Mutating a minibinder against an invasion associated locus B family protein

The starting design was a 71-residue minibinder that sat against the strands of its target, an invasion associated locus B family protein from unclassified Hyphomicrobiales. The structures here were computed, so read every effect on binding as a prediction, not a measurement.

Target sequence: MHNTSLFRTACAALALIVAPSTAWSQSEPYGQPVGGWTFNQTPEGGAIKCRAILKSGNQTYVMGGSTSGGSFYVSVNAGNIAKGQYPGSSLVLASGNRNVTVTSDGGRMWFQLVDFDMEKVAQEGAFVLNVRLKNGGFGGGEMTLNKAAPKALDRLFECIQSNGG

Starting binder: MSAEEKKKKAKYTTEIDGFKFWVLPDPKKEGRLIIIHELPSGIMSELHAYAKSLEELEELLRSIVEIVKAN

In silico complex, binder last:
Amino acid sequence: MHNTSLFRTACAALALIVAPSTAWSQSEPYGQPVGGWTFNQTPEGGAIKCRAILKSGNQTYVMGGSTSGGSFYVSVNAGNIAKGQYPGSSLVLASGNRNVTVTSDGGRMWFQLVDFDMEKVAQEGAFVLNVRLKNGGFGGGEMTLNKAAPKALDRLFECIQSNGG
Amino acid sequence: MSAEEKKKKAKYTTEIDGFKFWVLPDPKKEGRLIIIHELPSGIMSELHAYAKSLEELEELLRSIVEIVKAN
């Protein structure tokens, strides 16, 4: 049984306030920018999603994570990578190659990493993403962050920890 | 740089199960490789990787072959 009526009754007791609902949650800044990186936090489904965002050239880099999970993600503009899932893709770092599945929505694409690999992405400040296309070839390319990426990752971890992650 | 220019600069070439590969140093990053390969359609494709030995490189190339065969 959904408790919609109880929810509305509670709102009616207080909702003579036009401000409806704390169930709506907006992104809020998390601290001040660091080295071109900005940060936000967003309540999502009982967890908090934290993001570190760098706009550089025609690229928008995001390093993100959630209080609900132990994995992190990196997202970038998808370029010409069509909407879909791209298993068999790889993240190329000087510290070694990693197998990843890339997901694209046609505008952005992303992949998940464990914390150790996210640390290597930030420490190296660059990577190549080889997106395995459906025809067996590869798309994607080189991604270049900036020198503040390690500090930005520290702030991302702080955001997650401060929210219970 | 075009695929043809990269193929001319290849330091290692090989063929696995009929699939041709050209491998060259990546000028942008010391120790990184550019790998050019030909799809069954004739289209040339490119990826980047690190490999510490010829054995590691050949293992990587064979994994590409298996992916291409599966498609």
């Amino acid at each position: 049984m959904h408790n919609t009526s109880l929810f509305r009754t509670a709102c009616a007791a207080l909702a003579l306030i036009v401000a409806p609902s704390t169930a709506w949650s907006q992104s809020e800044p998390y601290g001040q920018p660091v080295g071109g990186w900005t940060f936000n936090q967003t309540p999502e489904g009982g967890a908090i999603k934290c993001r570190a965002i760098l706009k550089s050239g025609n690229q928008t880099y995001v390093m993100g994570g959630s209080t609900s999970g132990g994995s992190f993600y990196v997202s970038v503009n998808a370029g010409n990578i069509a909407k879909g899932q791209y298993p068999g893709s790889s993240l190329v770092l000087a510290s070694g190659n990693r197998n990843v599945t890339v997901t694209s929505d046609g505008g952005r694409m992303w992949f998940q990493l464990v914390d150790f690999d996210m640390e290597k992405v930030a420490q190296e400040g660059a990577f190549v993403l080889n997106v395995r296309l459906k025809n067996g070839g590869f798309g994607g390319g080189e991604m270049t962050l900036n020198k503040a990426a390690p500090k930005a990752l520290d702030r991302l971890f702080e955001c997650i920890q401060s929210n219970g992650g | 740089m075009s695929a043809e220019e990269k193929k001319k600069k290849a330091k290692y070439t090989t063929e696995i199960d009929g699939f041709k590969f050209w491998v060259l140093p990546d000028p942008k990053k010391e120790g990184r490789l550019i790998i050019i390969h030909e799809l069954p359609s004739g289209i040339m494709s490119e990826l980047h990787a690190y490999a510490k030995s010829l054995e590691e490189l050949e293992e990587l190339l064979r994994s590409i072959v298996e992916i291409v065969k599966a498609n």

On the binder's fourth strand, Ser45 hydrogen-bonded to the backbone of target Phe138, Leu47 lay against target Asn130 and Phe138, and His48 touched target Val128 while making a backbone hydrogen bond to Asn130. In the following loop, Tyr50 covered target Val92, Leu93 and Ala94 and made a backbone hydrogen bond to Asn97.

Binder His37 and Ile64 also met target Phe138, while binder Leu39 rested on target Gly136 and Gly137, and binder Ile67 on target Arg132. Two binder loop residues, Lys28 and Arg32, formed salt bridges with target Glu142.

1. L47H/Y50M ranked better than the start and became the current lead. Binder His47 kept leucine's contacts with target Asn130 and Phe138. The flexible Met50 retained target Val92, Ala94 and the backbone bond to Asn97, but reached Gly96 in place of Leu93. Binder His37 also gained a hydrogen bond to the backbone of target Gly136. This pairing did not separate the two mutations' contributions.

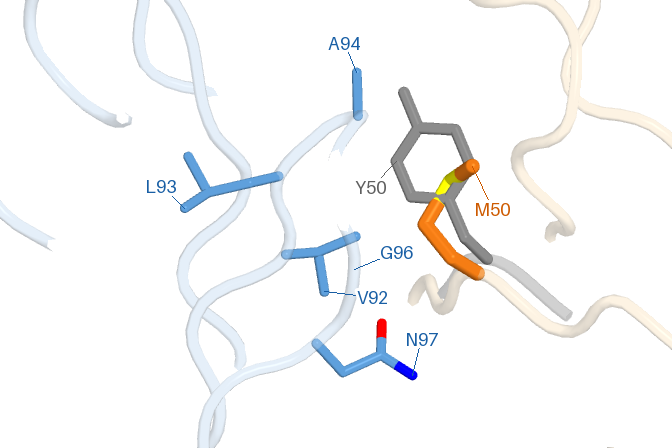
Y50M beside target Val92, Leu93, Ala94, Gly96 and Asn97, with the old side chain gray, the new one orange and target residues blue. In every panel, a dashed line is a polar contact in that particular model; the description keeps to bonds found in a majority of the models.

2. K29E/V68D ranked far worse than the current lead. Binder Lys29, in a loop, had touched target Ala94, and Val68, on the binder's second helix, had touched target Gly136. The variant could not be placed reliably. Both mutations put a carboxylate where there had been an uncharged partner, so either could have been responsible.

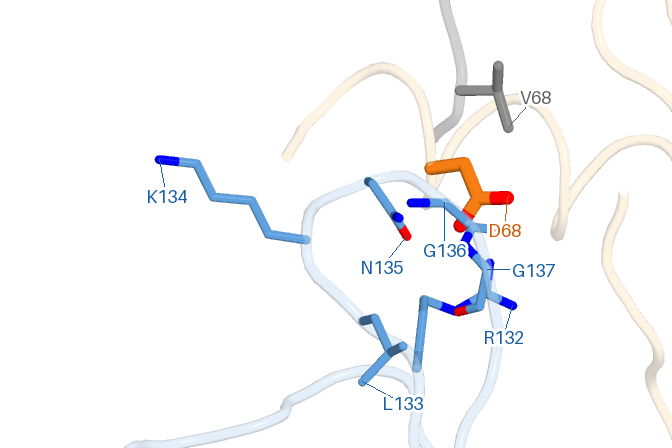
V68D laid onto the earlier design's pose, near target Arg132 through Gly137.

3. For H37S/L39R, the predicted effect was strongly negative, and no trustworthy pose emerged. On the binder's third strand, His37 had contacted target Phe138 and the Gly136 backbone, while Leu39 had covered target Asn135 through Gly137. Serine may have been too small to fill the space, or arginine too costly to bury.

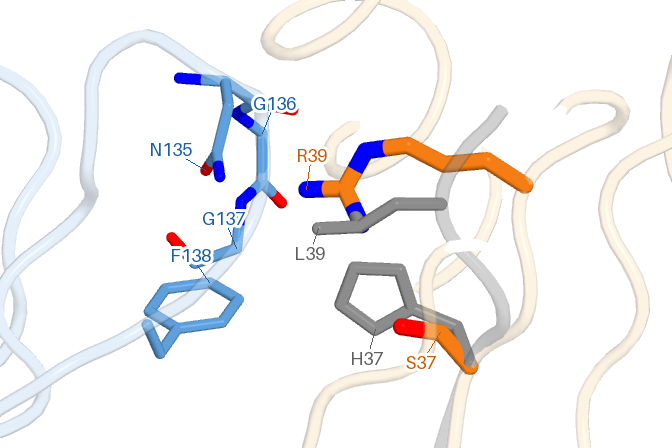
H37S/L39R overlaid on the earlier pose, beside target Asn135 through Phe138.

4. H48F left the ranking about the same and was not kept. Like histidine, phenylalanine at this strand position touched target Val128 and made the backbone hydrogen bond to Asn130. That bond needs no particular side chain, which may explain why one ring could replace the other.

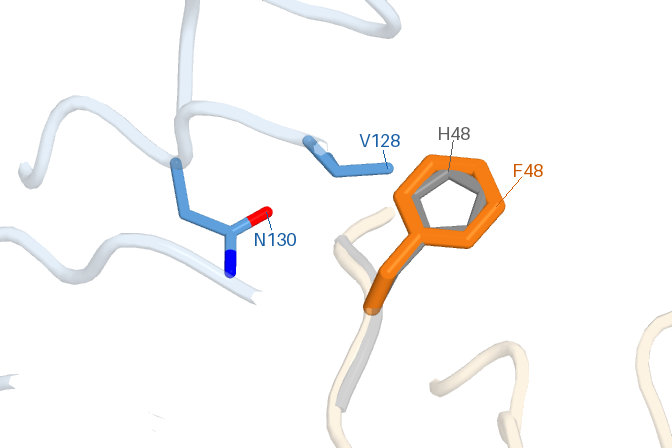
H48F beside target Val128 and Asn130.

5. K28G/E46A had a large negative predicted effect, leaving the binder's placement uncertain. Glycine removed the side chain that paired with target Glu142 and may also have loosened the loop. Binder Glu46, on the fourth strand, had only grazed target Phe138, but its loss cannot be excluded as a cause.

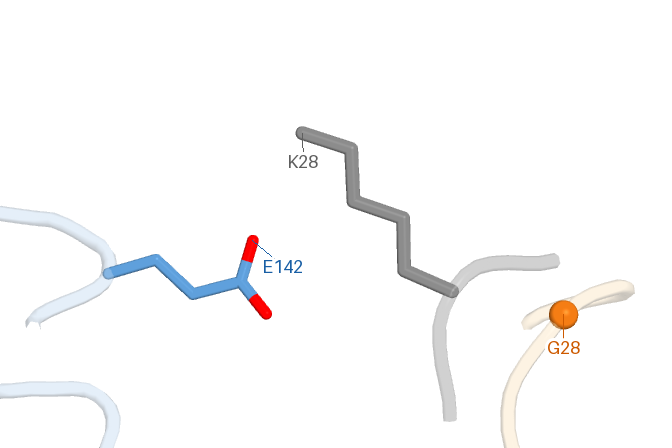
K28G near target Glu142.

6. H48A/M50F ranked worse. Binder Ala48 still reached target Val128 and kept the backbone bond to Asn130, though alanine offers less surface for packing. Binder Phe50 contacted target Leu93 instead of Gly96, as the original tyrosine had. Either change might have carried the cost.

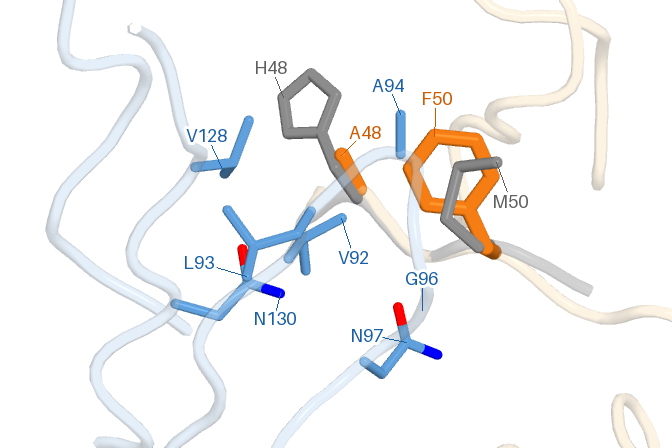
H48A/M50F with target Val92, Leu93, Ala94, Gly96, Asn97, Val128 and Asn130.

7. The predicted effect of H47L/M50F was negative. Binder Leu47 held on to target Asn130 and Phe138, while Phe50 again traded target Gly96 for Leu93. Elsewhere in the binder, His37 lost its hydrogen bond to target Gly136, and Ile64 lost contact with target Phe138. Phe50, shared with the previous variant, was a plausible but unproven cause.

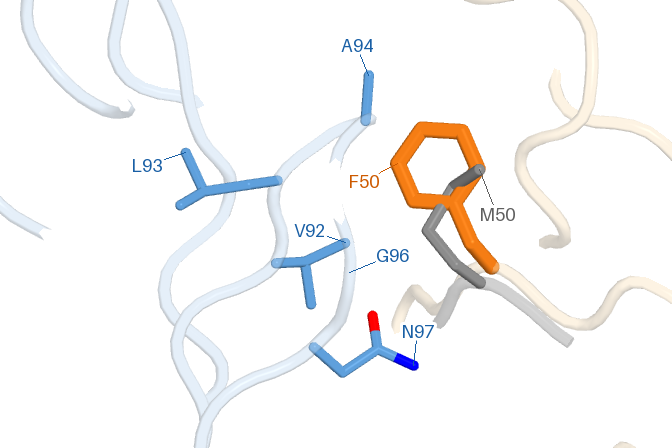
M50F beside target Val92, Leu93, Ala94, Gly96 and Asn97.

8. H47A ranked worse than the current lead. Alanine still touched target Phe138 but no longer reached Asn130. The binder also lost the His37 bond to target Gly136, the Leu39 contact with target Asn135 and the Met50 contact with target Val92. A larger side chain here probably helped seat the surrounding interface.

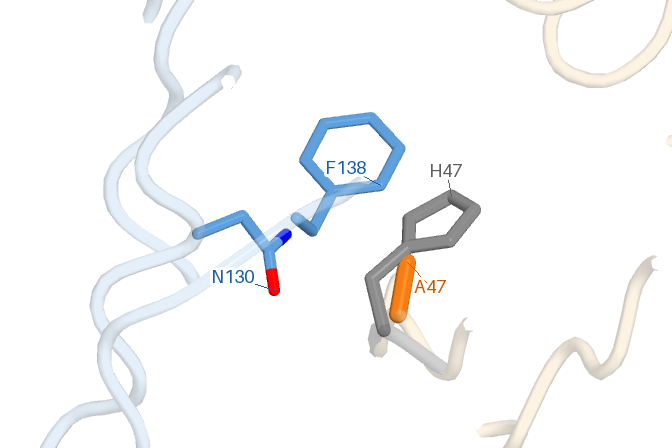
H47A next to target Asn130 and Phe138.

9. With M50A, the binder ranked far worse and had no dependable pose. Methionine had stretched across target Val92, Ala94 and Gly96. A lone methyl group presumably covered too little of this mostly nonpolar patch.

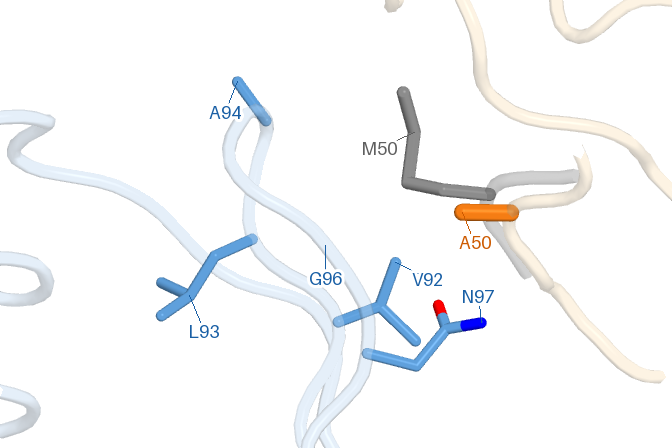
M50A placed on the earlier pose, near target Val92, Ala94 and Gly96.

10. M50F alone had a negative predicted effect. The backbone bond to target Asn97 survived, but the ring again touched Leu93 instead of Gly96. This isolated the mutation shared by variants 6 and 7, and suggested that a flexible chain fitted the patch better than a rigid ring.

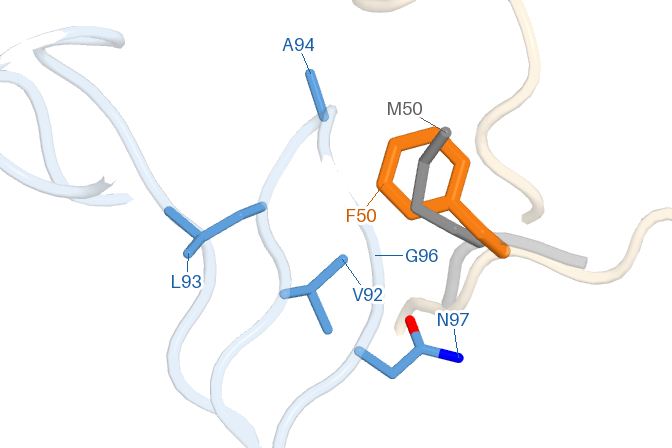
M50F with target Val92 through Ala94, Gly96 and Asn97.

11. K29E by itself ranked far worse, with no reliable placement. Lysine had lain against target Ala94, possibly through its long hydrocarbon stem. Glutamate is shorter, and its charge may have been repelled by target Glu142. This mutation was enough to account for variant 2, leaving the effect of V68D unknown.

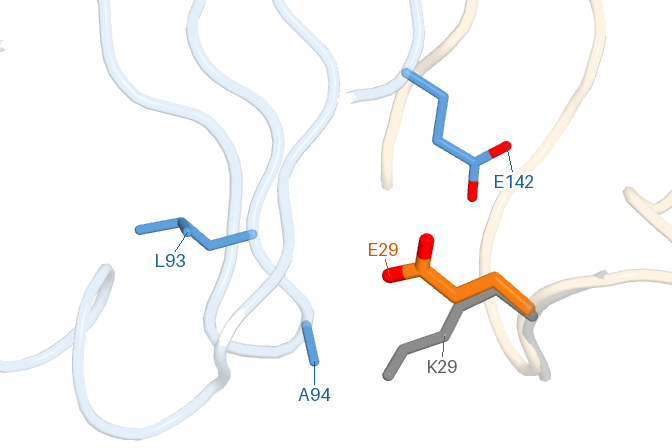
K29E superimposed on the earlier pose, with target Leu93, Ala94 and Glu142.

12. I67Q had a positive predicted effect and joined L47H/Y50M in the current lead. On the binder's second helix, isoleucine had simply rested against target Arg132. Glutamine kept that contact and added a hydrogen bond, which its amide oxygen is well suited to accept from arginine. That apparently outweighed the lost contact between binder Ile64 and target Phe138.

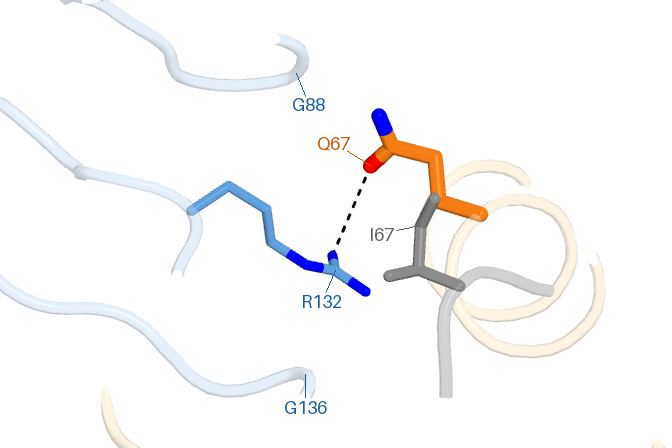
I67Q with target Gly88, Arg132 and Gly136.

13. E46F/M50D ranked far worse, and its pose was unresolved. Binder Glu46 had only brushed target Phe138, whereas Met50 had covered target Val92, Ala94 and Gly96. Given the alanine result, a short, charged aspartate at position 50 was the likelier problem, although E46F was never tested alone.

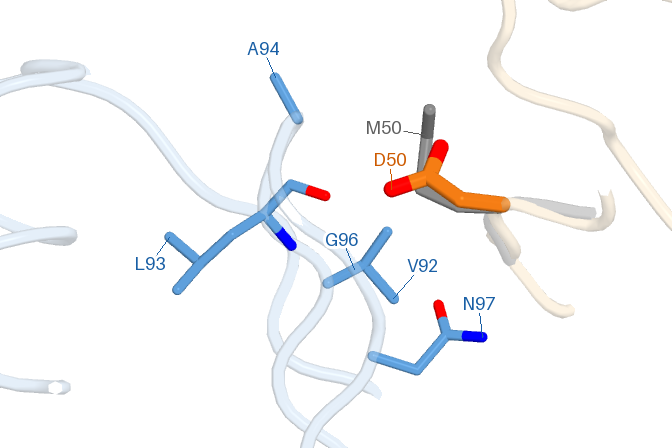
M50D laid onto the earlier pose, beside target Val92, Ala94 and Gly96.

14. H47L, a return to the starting residue, ranked better, making the current lead Y50M/I67Q. Leucine touched the same target residues, Asn130 and Phe138, but its neighbors' contacts shifted. Binder Ser45 and Ile64 gained packing against target Phe138, and binder Ile43 reached target Asn135. Binder His37 lost its bond to target Gly136, and Leu39 let go of target Asn135 and Gly137. More nonpolar cover for Phe138 may explain the gain. In hindsight, Y50M probably drove the improvement in variant 1, though the background had since changed.

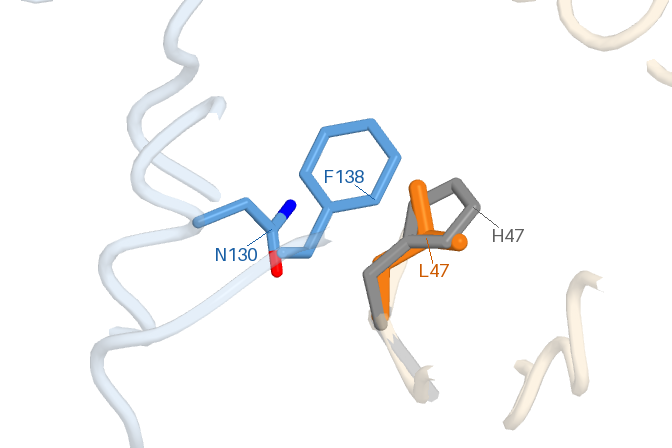
H47L beside target Asn130 and Phe138.

15. The predicted effect of H37L/H48F was positive, and both mutations entered the current lead. Binder Leu37 stayed on target Phe138, and Phe48 kept target Val128 and the backbone bond to Asn130. Binder Met50 picked up target Val92 again, while Lys28 lost its salt bridge to target Glu142. H48F had been neutral earlier, which hints that leucine suited the Phe138 ring better than histidine did, but the pair may have acted together.

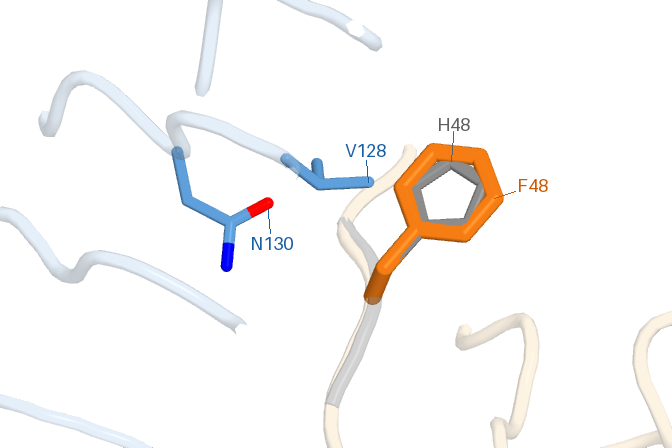
H48F with target Val128 and Asn130.

16. Q67Y made no real difference to the ranking and was not carried forward. By then, binder Gln67 only skimmed target Gly88 and Arg132. Tyrosine lay against both and against target Pro87, and hydrogen-bonded to the Pro87 backbone. The salt bridge from binder Lys28 to target Glu142 also returned. The contacts do not explain why these additions brought no gain.

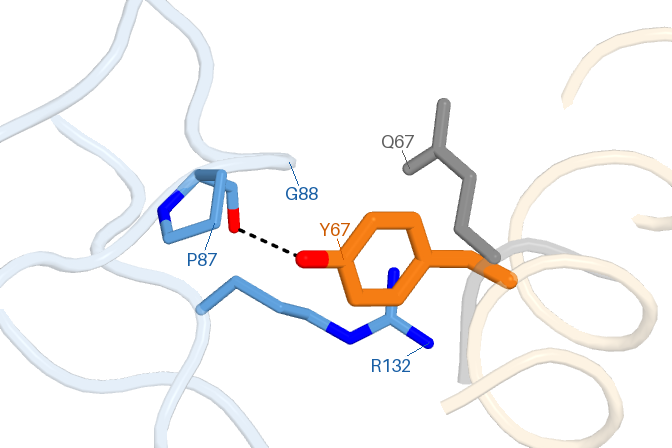
Q67Y beside target Pro87, Gly88 and Arg132.

The best design overall was variant 15, carrying H37L/H48F/Y50M/I67Q. It ranked far better than the start, and its interface was predicted with confidence.

Final binder: MSAEEKKKKAKYTTEIDGFKFWVLPDPKKEGRLIIILELPSGIMSELFAMAKSLEELEELLRSIVEQVKAN

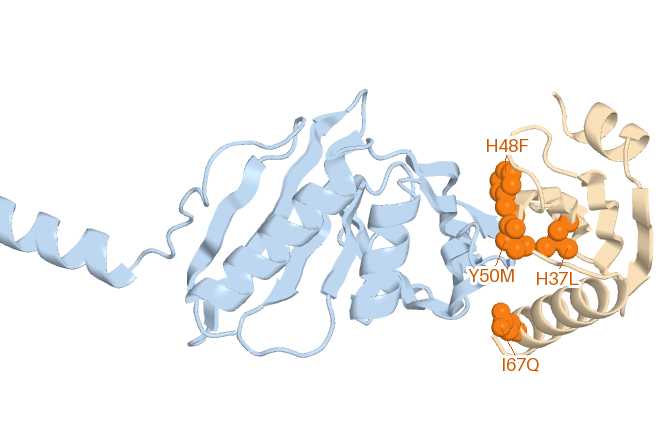
The whole final complex, with the target pale blue, the binder pale orange and side chains that differ from the start as orange spheres.

Against this target, the predictions favor a nonpolar cluster around Phe138, supplied by binder Leu37, Leu47 and Ile64, with binder Leu39, Ile43 and Val68 covering target Asn135 and Gly136. Hydrogen bonds involving backbone atoms link binder positions 45, 48 and 50 to target Phe138, Asn130 and Asn97, respectively. Among the residues tried, they favor methionine at binder position 50, a ring at 48, and glutamine or tyrosine at 67.

They also favor keeping the binder's basic loop, especially Lys29. Its Arg32 paired with target Glu142 in both the starting and final designs, whereas the Lys28 salt bridge was absent from the final one. The binder changes to avoid, on these predictions, are glutamate at 29, alanine at 47, and alanine or phenylalanine at 50. H37S/L39R, K28G/E46A and E46F/M50D were strongly disfavored too, but were tested only as pairs.